# Antibody Fv against a Lactobacillales helix-turn-helix transcriptional regulator

Target sequence (residues named without a prefix): MYKYLTEVNFEKNSLEYKNILVKLGKNIKHHRIEQDYSLTDVSVMTDISTSYLSKLENGKAPKPSVYTFLKICIAIKMEPRLLFNKVNLFLL

Starting Fv (heavy chain H:, light chain L:, each numbered sequentially): VH: QVQLVESGAEVKKPGSSVKVSCKASGGTIRTFDISWVRQAPGQGPEWMGGIIALRGATKYAPKFQGRVTITADDFAGTVYMELSSLRSEDTAMYYCAKVDGSDNSVFRFVWGKGTTVTVSS VL: QSVLTQPPSVSAAPGQKVTISCSGSSSNIRDGYVSWYQQLPGTAPKLLIYDDDYRPSGIPDRFSGSKSGTSATLGITGLQTGDEADYYCGTSDVSLDELGVFGGGTKLTVL

Predicted complex (target, then binder):
Amino acid sequence: MYKYLTEVNFEKNSLEYKNILVKLGKNIKHHRIEQDYSLTDVSVMTDISTSYLSKLENGKAPKPSVYTFLKICIAIKMEPRLLFNKVNLFLL
Amino acid sequence: QVQLVESGAEVKKPGSSVKVSCKASGGTIRTFDISWVRQAPGQGPEWMGGIIALRGATKYAPKFQGRVTITADDFAGTVYMELSSLRSEDTAMYYCAKVDGSDNSVFRFVWGKGTTVTVSS
Amino acid sequence: QSVLTQPPSVSAAPGQKVTISCSGSSSNIRDGYVSWYQQLPGTAPKLLIYDDDYRPSGIPDRFSGSKSGTSATLGITGLQTGDEADYYCGTSDVSLDELGVFGGGTKLTVL
């Protein structure tokens, strides 16, 4: 499956982008839960609302920033490279 | 992982009330959303209601609205569930559970040990 | 009746594979998030799978979860006699005033 690799169709609201946000969100969610942190714990540590954190973890947050992802990684002791675990932009 | 322990088993008469407590055996319960779930013999679990961490807001399943009250004592680190107007069909195991999913974004329950409430005349 | 439908029982021999189905609707299994629980006799339910297919630490990889449309499946391979238990699905539901719903359970017998 090379269709996505032959054209750069990376629109902000595209299915491809949304799928990537879902994967990033899952990596955060699963790491947070494995560390036994609640959304409330992370909210207190980052000053981000539990509602926004929940949306971000499920790929539904509007306009997530690298800064926001890094604040969360620091709070849950997650190496930033793990944020992109299983994310593949160049599917074959 | 924090273990949740409910108060001891109870035998109640129809028409009375029961109040069950839930506390952590270690760590804190305060930053977690806590739900109450019951399971009648031979049946699947049934969500009764829950309380949101720090904010204390409660939500109840429509079936139990008006009969169930969930409260927290932040000083004691304890969550309570009170079920009133007991009937024989309320005989069940009652569990508290640590929950991720109070905003419909994930469905994950980590269950306490459970306690039996028996309603008999 | 439970909102989520599971077969009442399944059975298979040790070492074999079994699947347990959970049927629901667009508002729960399709659009929500599925979890699976094992309940050994006389014990509280134990989380096996959440977020449709994710295994928490400590759950053997012979347990797997999947979903397609309005149906979810728990797979168990390499069956052991210690797997004999009741199994429940649960899911969030975007249309209800409740946190979510549980299935009625499936009894697994290892023969």

All structures and binding changes here are computed predictions, not measurements.

## Round 1: L:Tyr50 to Ser, L:Asp51 to Glu

When these swaps are introduced, the predicted complex is far weaker. In the starting sequence, framework residue L:Tyr50 rests against target His30 and Ile33, while L:Asp51 in CDR-L2 forms a salt bridge with Lys29 and a hydrogen bond to His30. Serine removes the ring and glutamate extends the acid's reach. The variant has no reliable pose, and either change could be responsible.

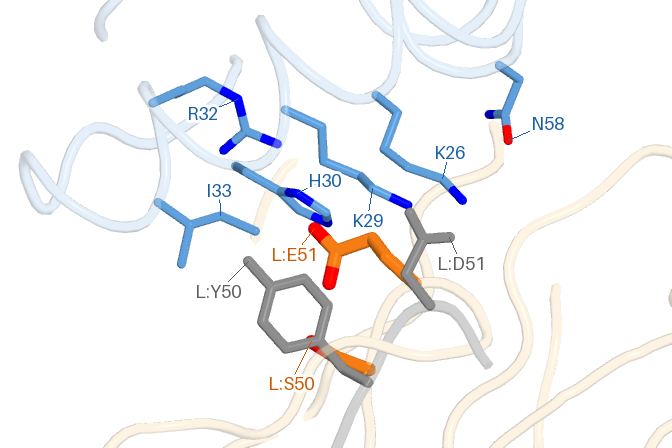
L:Tyr50 to Ser and L:Asp51 to Glu near target Lys29, His30 and Ile33, with old side chains gray, new ones orange and target residues blue. In every panel, a dashed line is a polar contact in that particular model; a bond that most other predictions lack is treated as absent in the text.

## Round 2: L:Tyr33 to Asp

Against the target, this variant is predicted to perform worse than the parent sequence. The CDR-L1 tyrosine grazes Asn58, whereas the shorter aspartate makes no lasting contact. H:Val106 gains packing against Ile33, apparently too little to compensate.

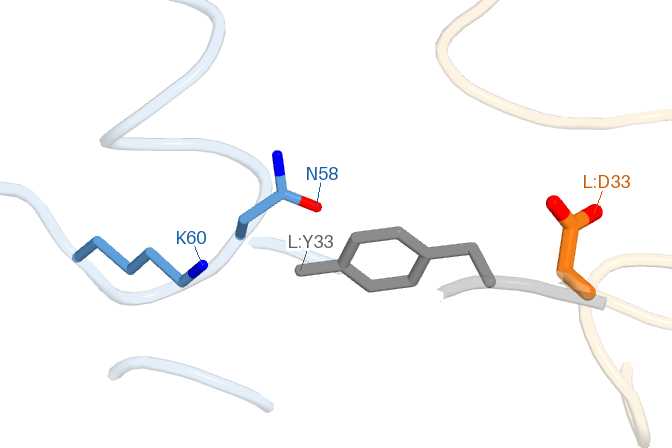
L:Tyr33 to Asp, with target Asn58 and Lys60.

## Round 3: H:Asp103 to Leu

Relative to the parent sequence, predicted binding deteriorates. The CDR-H3 aspartate hydrogen-bonds to Ser54, while leucine, with no polar group on its side chain, loses touch with the target. This spot seems to suit a polar residue.

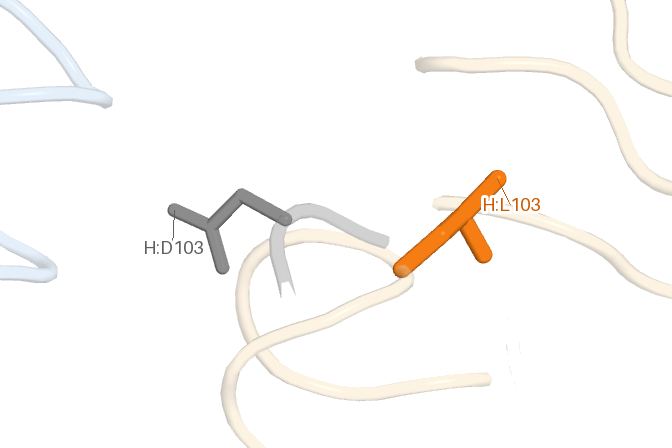
H:Asp103 to Leu, with the old binder overlaid on the new pose and no target residue close enough to draw.

## Round 4: L:Tyr33 to Phe, L:Asp51 to Glu

Following these swaps, predicted binding is greatly reduced. Phenylalanine drops the hydroxyl from the tyrosine beside Asn58, and glutamate again lengthens the acid that pairs with Lys29 and His30. No dependable pose emerges. Sharing the glutamate with round 1 suggests that length matters at L:51, though that swap is not tested alone.

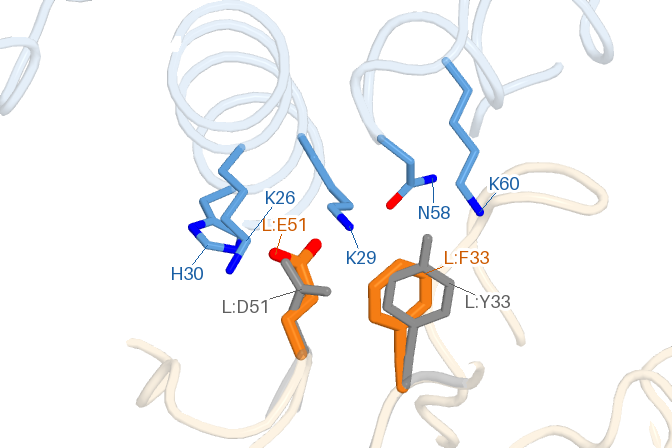
L:Tyr33 to Phe and L:Asp51 to Glu, overlaid on the earlier design's pose, with target Lys29, His30, Asn58 and Lys60.

## Round 5: H:Ser105 to Arg, H:Val106 to Thr

This form of the binder is predicted to grip the target more tightly. In CDR-H3, H:Arg105 gives up the serine's hydrogen bond to Ser54 and finds no steady partner. H:Thr106, similar in shape to valine but bearing a hydroxyl, turns packing against Lys29 into a hydrogen bond. L:Asp51 also gains packing against that lysine. Better engagement of Lys29 may explain the gain, but neither swap is isolated. This variant becomes the parent sequence.

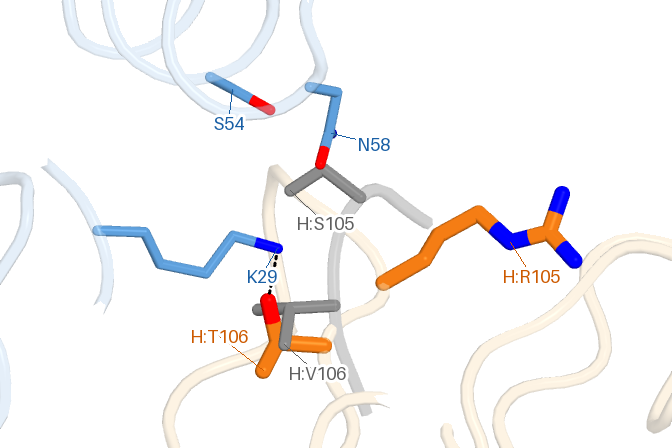
H:Ser105 to Arg and H:Val106 to Thr, with target Lys29, Ser54 and Asn58.

## Round 6: H:Asn104 to Lys, L:Tyr54 to Leu

This pair probably binds far more loosely than the parent sequence, according to the prediction. H:Asn104 in CDR-H3 packs against Leu39 and Ser54, makes backbone hydrogen bonds with Ser54 and Asn58, and hydrogen-bonds to Glu57. Lysine keeps none of this. In CDR-L2, leucine only brushes His30, where the tyrosine packed. L:Tyr50 and L:Asp51 lose their His30 contacts too, so two patches suffer at once.

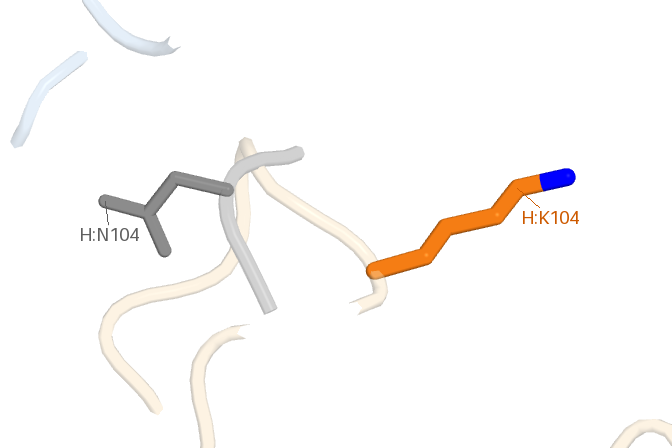
H:Asn104 to Lys, with the old binder overlaid on the new pose and no target residue close enough to draw.

## Round 7: H:Thr31 to Ser, H:Asn104 to Gln

With these swaps in place, the modelled complex is weaker. In CDR-H1, serine keeps the threonine's backbone bond with Ser38 and its packing on Thr40. It adds another hydrogen bond to Ser38 but loses both packing and bonding to Asp41. H:Gln104 retains an amide, yet none of the asparagine's contacts. As with lysine, extra length may fit poorly here, although both longer residues come with a second swap.

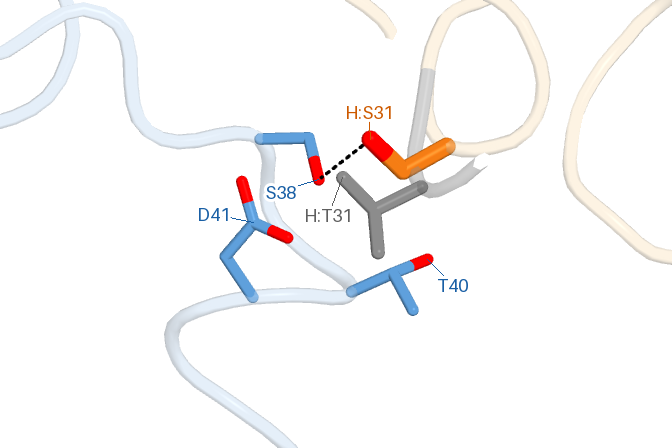
H:Thr31 to Ser, with target Ser38, Thr40 and Asp41.

## Round 8: H:Phe107 to Val

This variant is predicted to perform better than the parent sequence. The CDR-H3 phenylalanine has no steady target contact, while valine lightly touches Lys29 and Ile33. H:Thr106 loses its hydrogen bond to Lys29, so the contacts do not readily explain the gain. The smaller side chain may let the loop settle better. The swap joins the parent sequence.

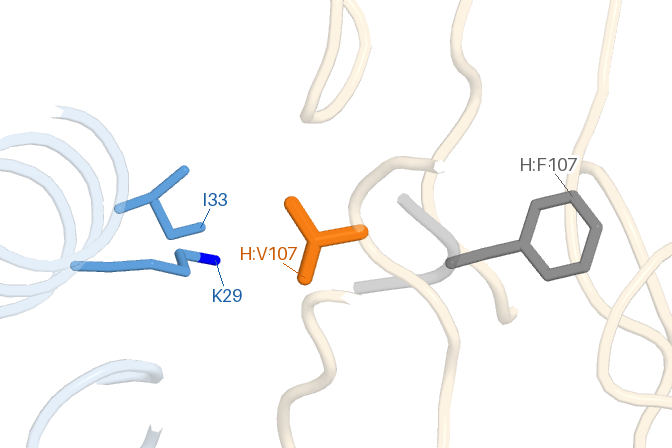
H:Phe107 to Val, with target Lys29 and Ile33.

## Round 9: L:Tyr54 to His

Relative to the parent sequence, predicted binding stays about the same. Histidine preserves the packing on His30 and adds a hydrogen bond to it, and H:Arg105 no longer sits near the like-charged Lys60. Neither brings a clear benefit. Either flat ring seems adequate here, and tyrosine stays.

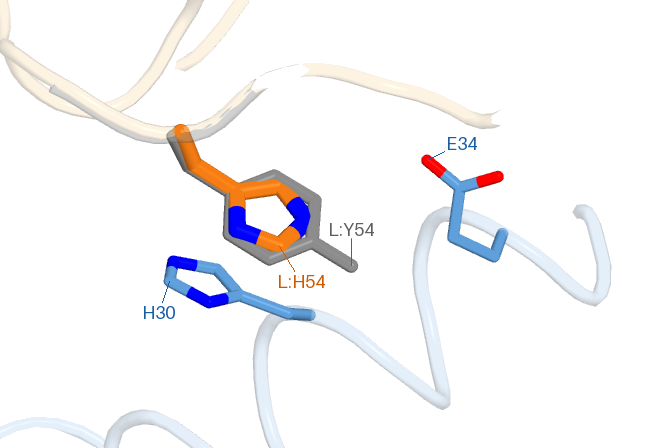
L:Tyr54 to His, with target His30 and Glu34.

## Round 10: H:Phe32 to His, H:Gly101 to Arg

Following these swaps, predicted binding is enhanced. In CDR-H1, phenylalanine packs against Asp36, Tyr37 and Ser38, whereas histidine keeps only Ser38. In CDR-H3, arginine skims Arg32 and Leu39 just as glycine did, and H:Val2 loses a backbone hydrogen bond with Asp36. These contacts do not account for the improvement, and neither swap can take sole credit. Both enter the parent sequence.

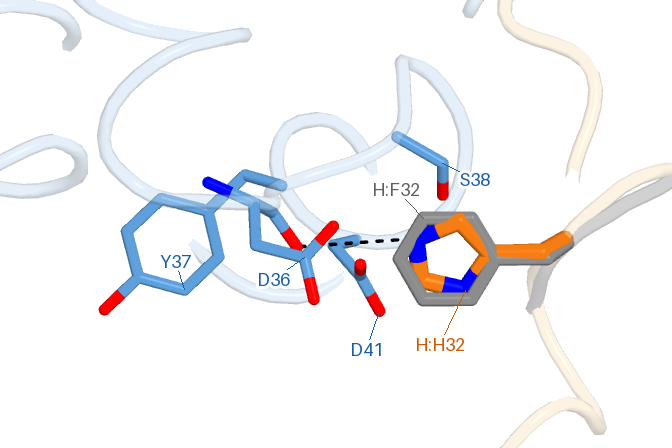
H:Phe32 to His, with target Asp36, Tyr37, Ser38 and Asp41.

## Round 11: H:Ala57 to Thr, L:Val94 to Ile

This form is expected to grip the target about as tightly as the parent sequence. The positions, in CDR-H2 and CDR-L3 respectively, have no stable target contact before or after, so the added bulk probably goes unused. Neither swap is kept.

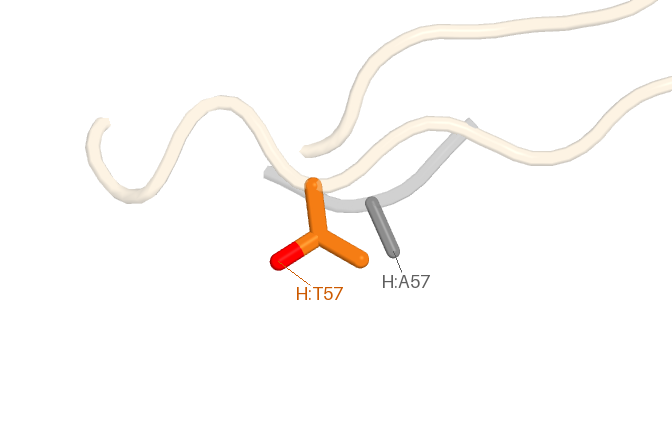
H:Ala57 to Thr, with no target residue close enough to draw.

## Round 12: H:Asp103 to Gly

The prediction flags this swap as probably far looser than the parent sequence. By now the aspartate makes a backbone hydrogen bond with Ser54, and both packs against and forms a salt bridge with Lys60. Glycine merely grazes Ser54, although H:Ser102 picks up a hydrogen bond there. Glycine may loosen the loop, but since leucine also fares worse, the missing carboxylate is the likelier common cause.

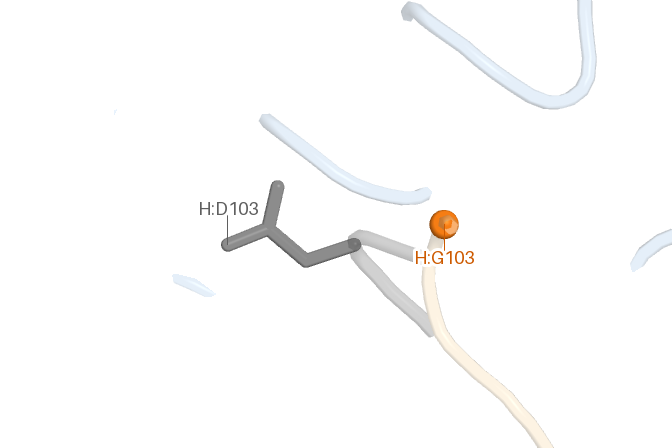
H:Asp103 to Gly, with the old binder overlaid on the new pose and no target residue close enough to draw.

## Round 13: L:Asp31 to Ala, L:Asp52 to Asn

When these swaps are introduced, the predicted complex is essentially no different. Neither position, in CDR-L1 or CDR-L2, engages the target in either form. These unpaired acids appear dispensable, but the parent sequence stays as it is.

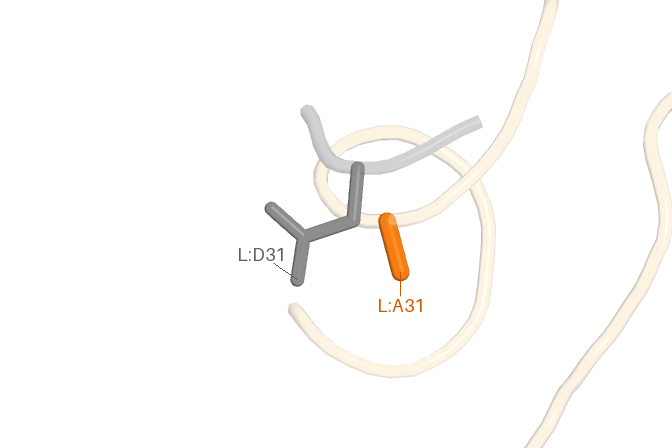
L:Asp31 to Ala, with no target residue close enough to draw.

## Round 14: L:Val94 to Ile

Against the target, this variant is predicted to perform on par with the parent sequence. Neither side chain makes a lasting contact, consistent with round 11, and valine stays.

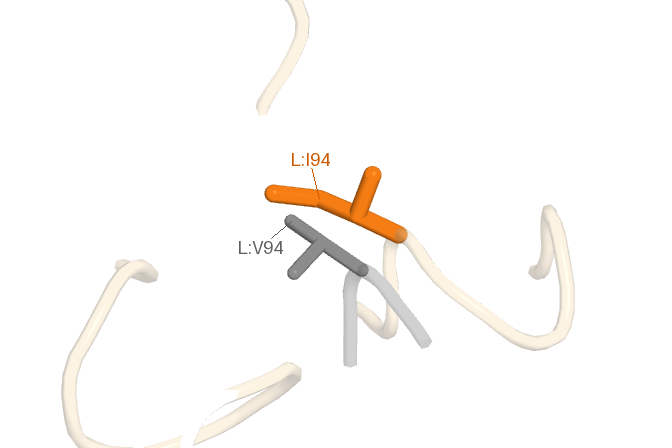
L:Val94 to Ile, with no target residue close enough to draw.

## Round 15: L:Pro56 to Asn

Relative to the parent sequence, computed binding deteriorates. Both residues only brush Glu34 from CDR-L2, but the surrounding contacts shift. L:Ser57 loses its backbone bond with Glu34, H:Asp100 loses its salt bridge to Arg32, and H:Arg108 switches its salt bridge from Asp36 to Glu34. H:Arg101 gains a backbone bond with Arg32. Proline's rigidity may help hold the original arrangement, and the swap is dropped.

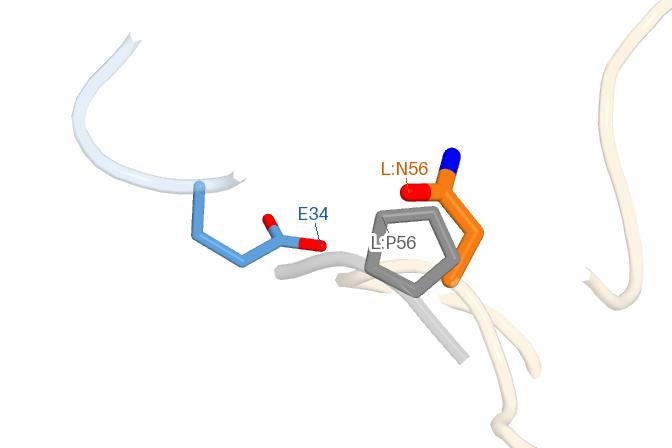
L:Pro56 to Asn, with target Glu34.

## Final design

The best design is the round 10 variant, predicted to bind far better than the start, with a confidently modelled interface. It carries H:Phe32 to His, H:Gly101 to Arg, H:Ser105 to Arg, H:Val106 to Thr and H:Phe107 to Val.

Final sequence: VH: QVQLVESGAEVKKPGSSVKVSCKASGGTIRTHDISWVRQAPGQGPEWMGGIIALRGATKYAPKFQGRVTITADDFAGTVYMELSSLRSEDTAMYYCAKVDRSDNRTVRFVWGKGTTVTVSS VL: QSVLTQPPSVSAAPGQKVTISCSGSSSNIRDGYVSWYQQLPGTAPKLLIYDDDYRPSGIPDRFSGSKSGTSATLGITGLQTGDEADYYCGTSDVSLDELGVFGGGTKLTVL

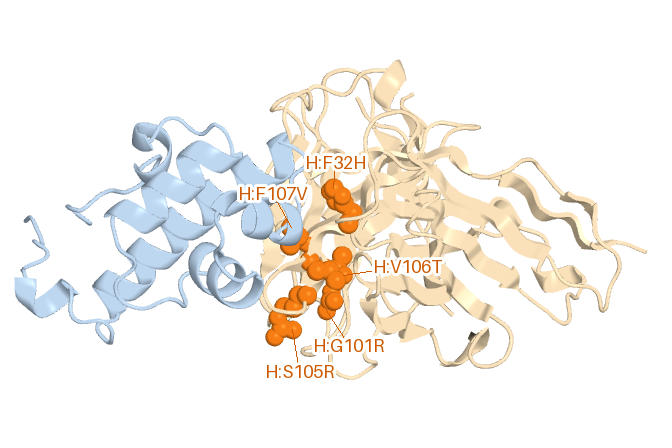
The whole final complex, with the target pale blue, the binder pale orange and side chains that differ from the start as orange spheres.

## What this target wants

The predictions favor complementary charges at specific sites. L:Asp51 pairs with target Lys29, H:Asp100 with Arg32, and H:Asp103 with Lys60, while H:Lys98 and H:Arg108 meet Asp36. Of these, only H:Asp103 is tested alone.

Along the target helix bearing His30 and Ile33, they favor rings at L:50 and L:54, and compact valine over phenylalanine at H:107. Polar residues complete the interface: H:Thr31 at Ser38 and Asp41, H:Ser102 at Glu57 and Asn58, L:Tyr33 at Asn58, and L:Ser57 at Glu34. H:His32 packs against Ser38.

The predictions argue against replacing H:Asp103 with leucine or glycine, L:Tyr33 with aspartate, or L:Pro56 with asparagine. Lengthening L:Asp51 or H:Asn104 also looks risky, though that evidence comes only from paired swaps. The swaps tried at positions without target contact in either form offer little predicted gain.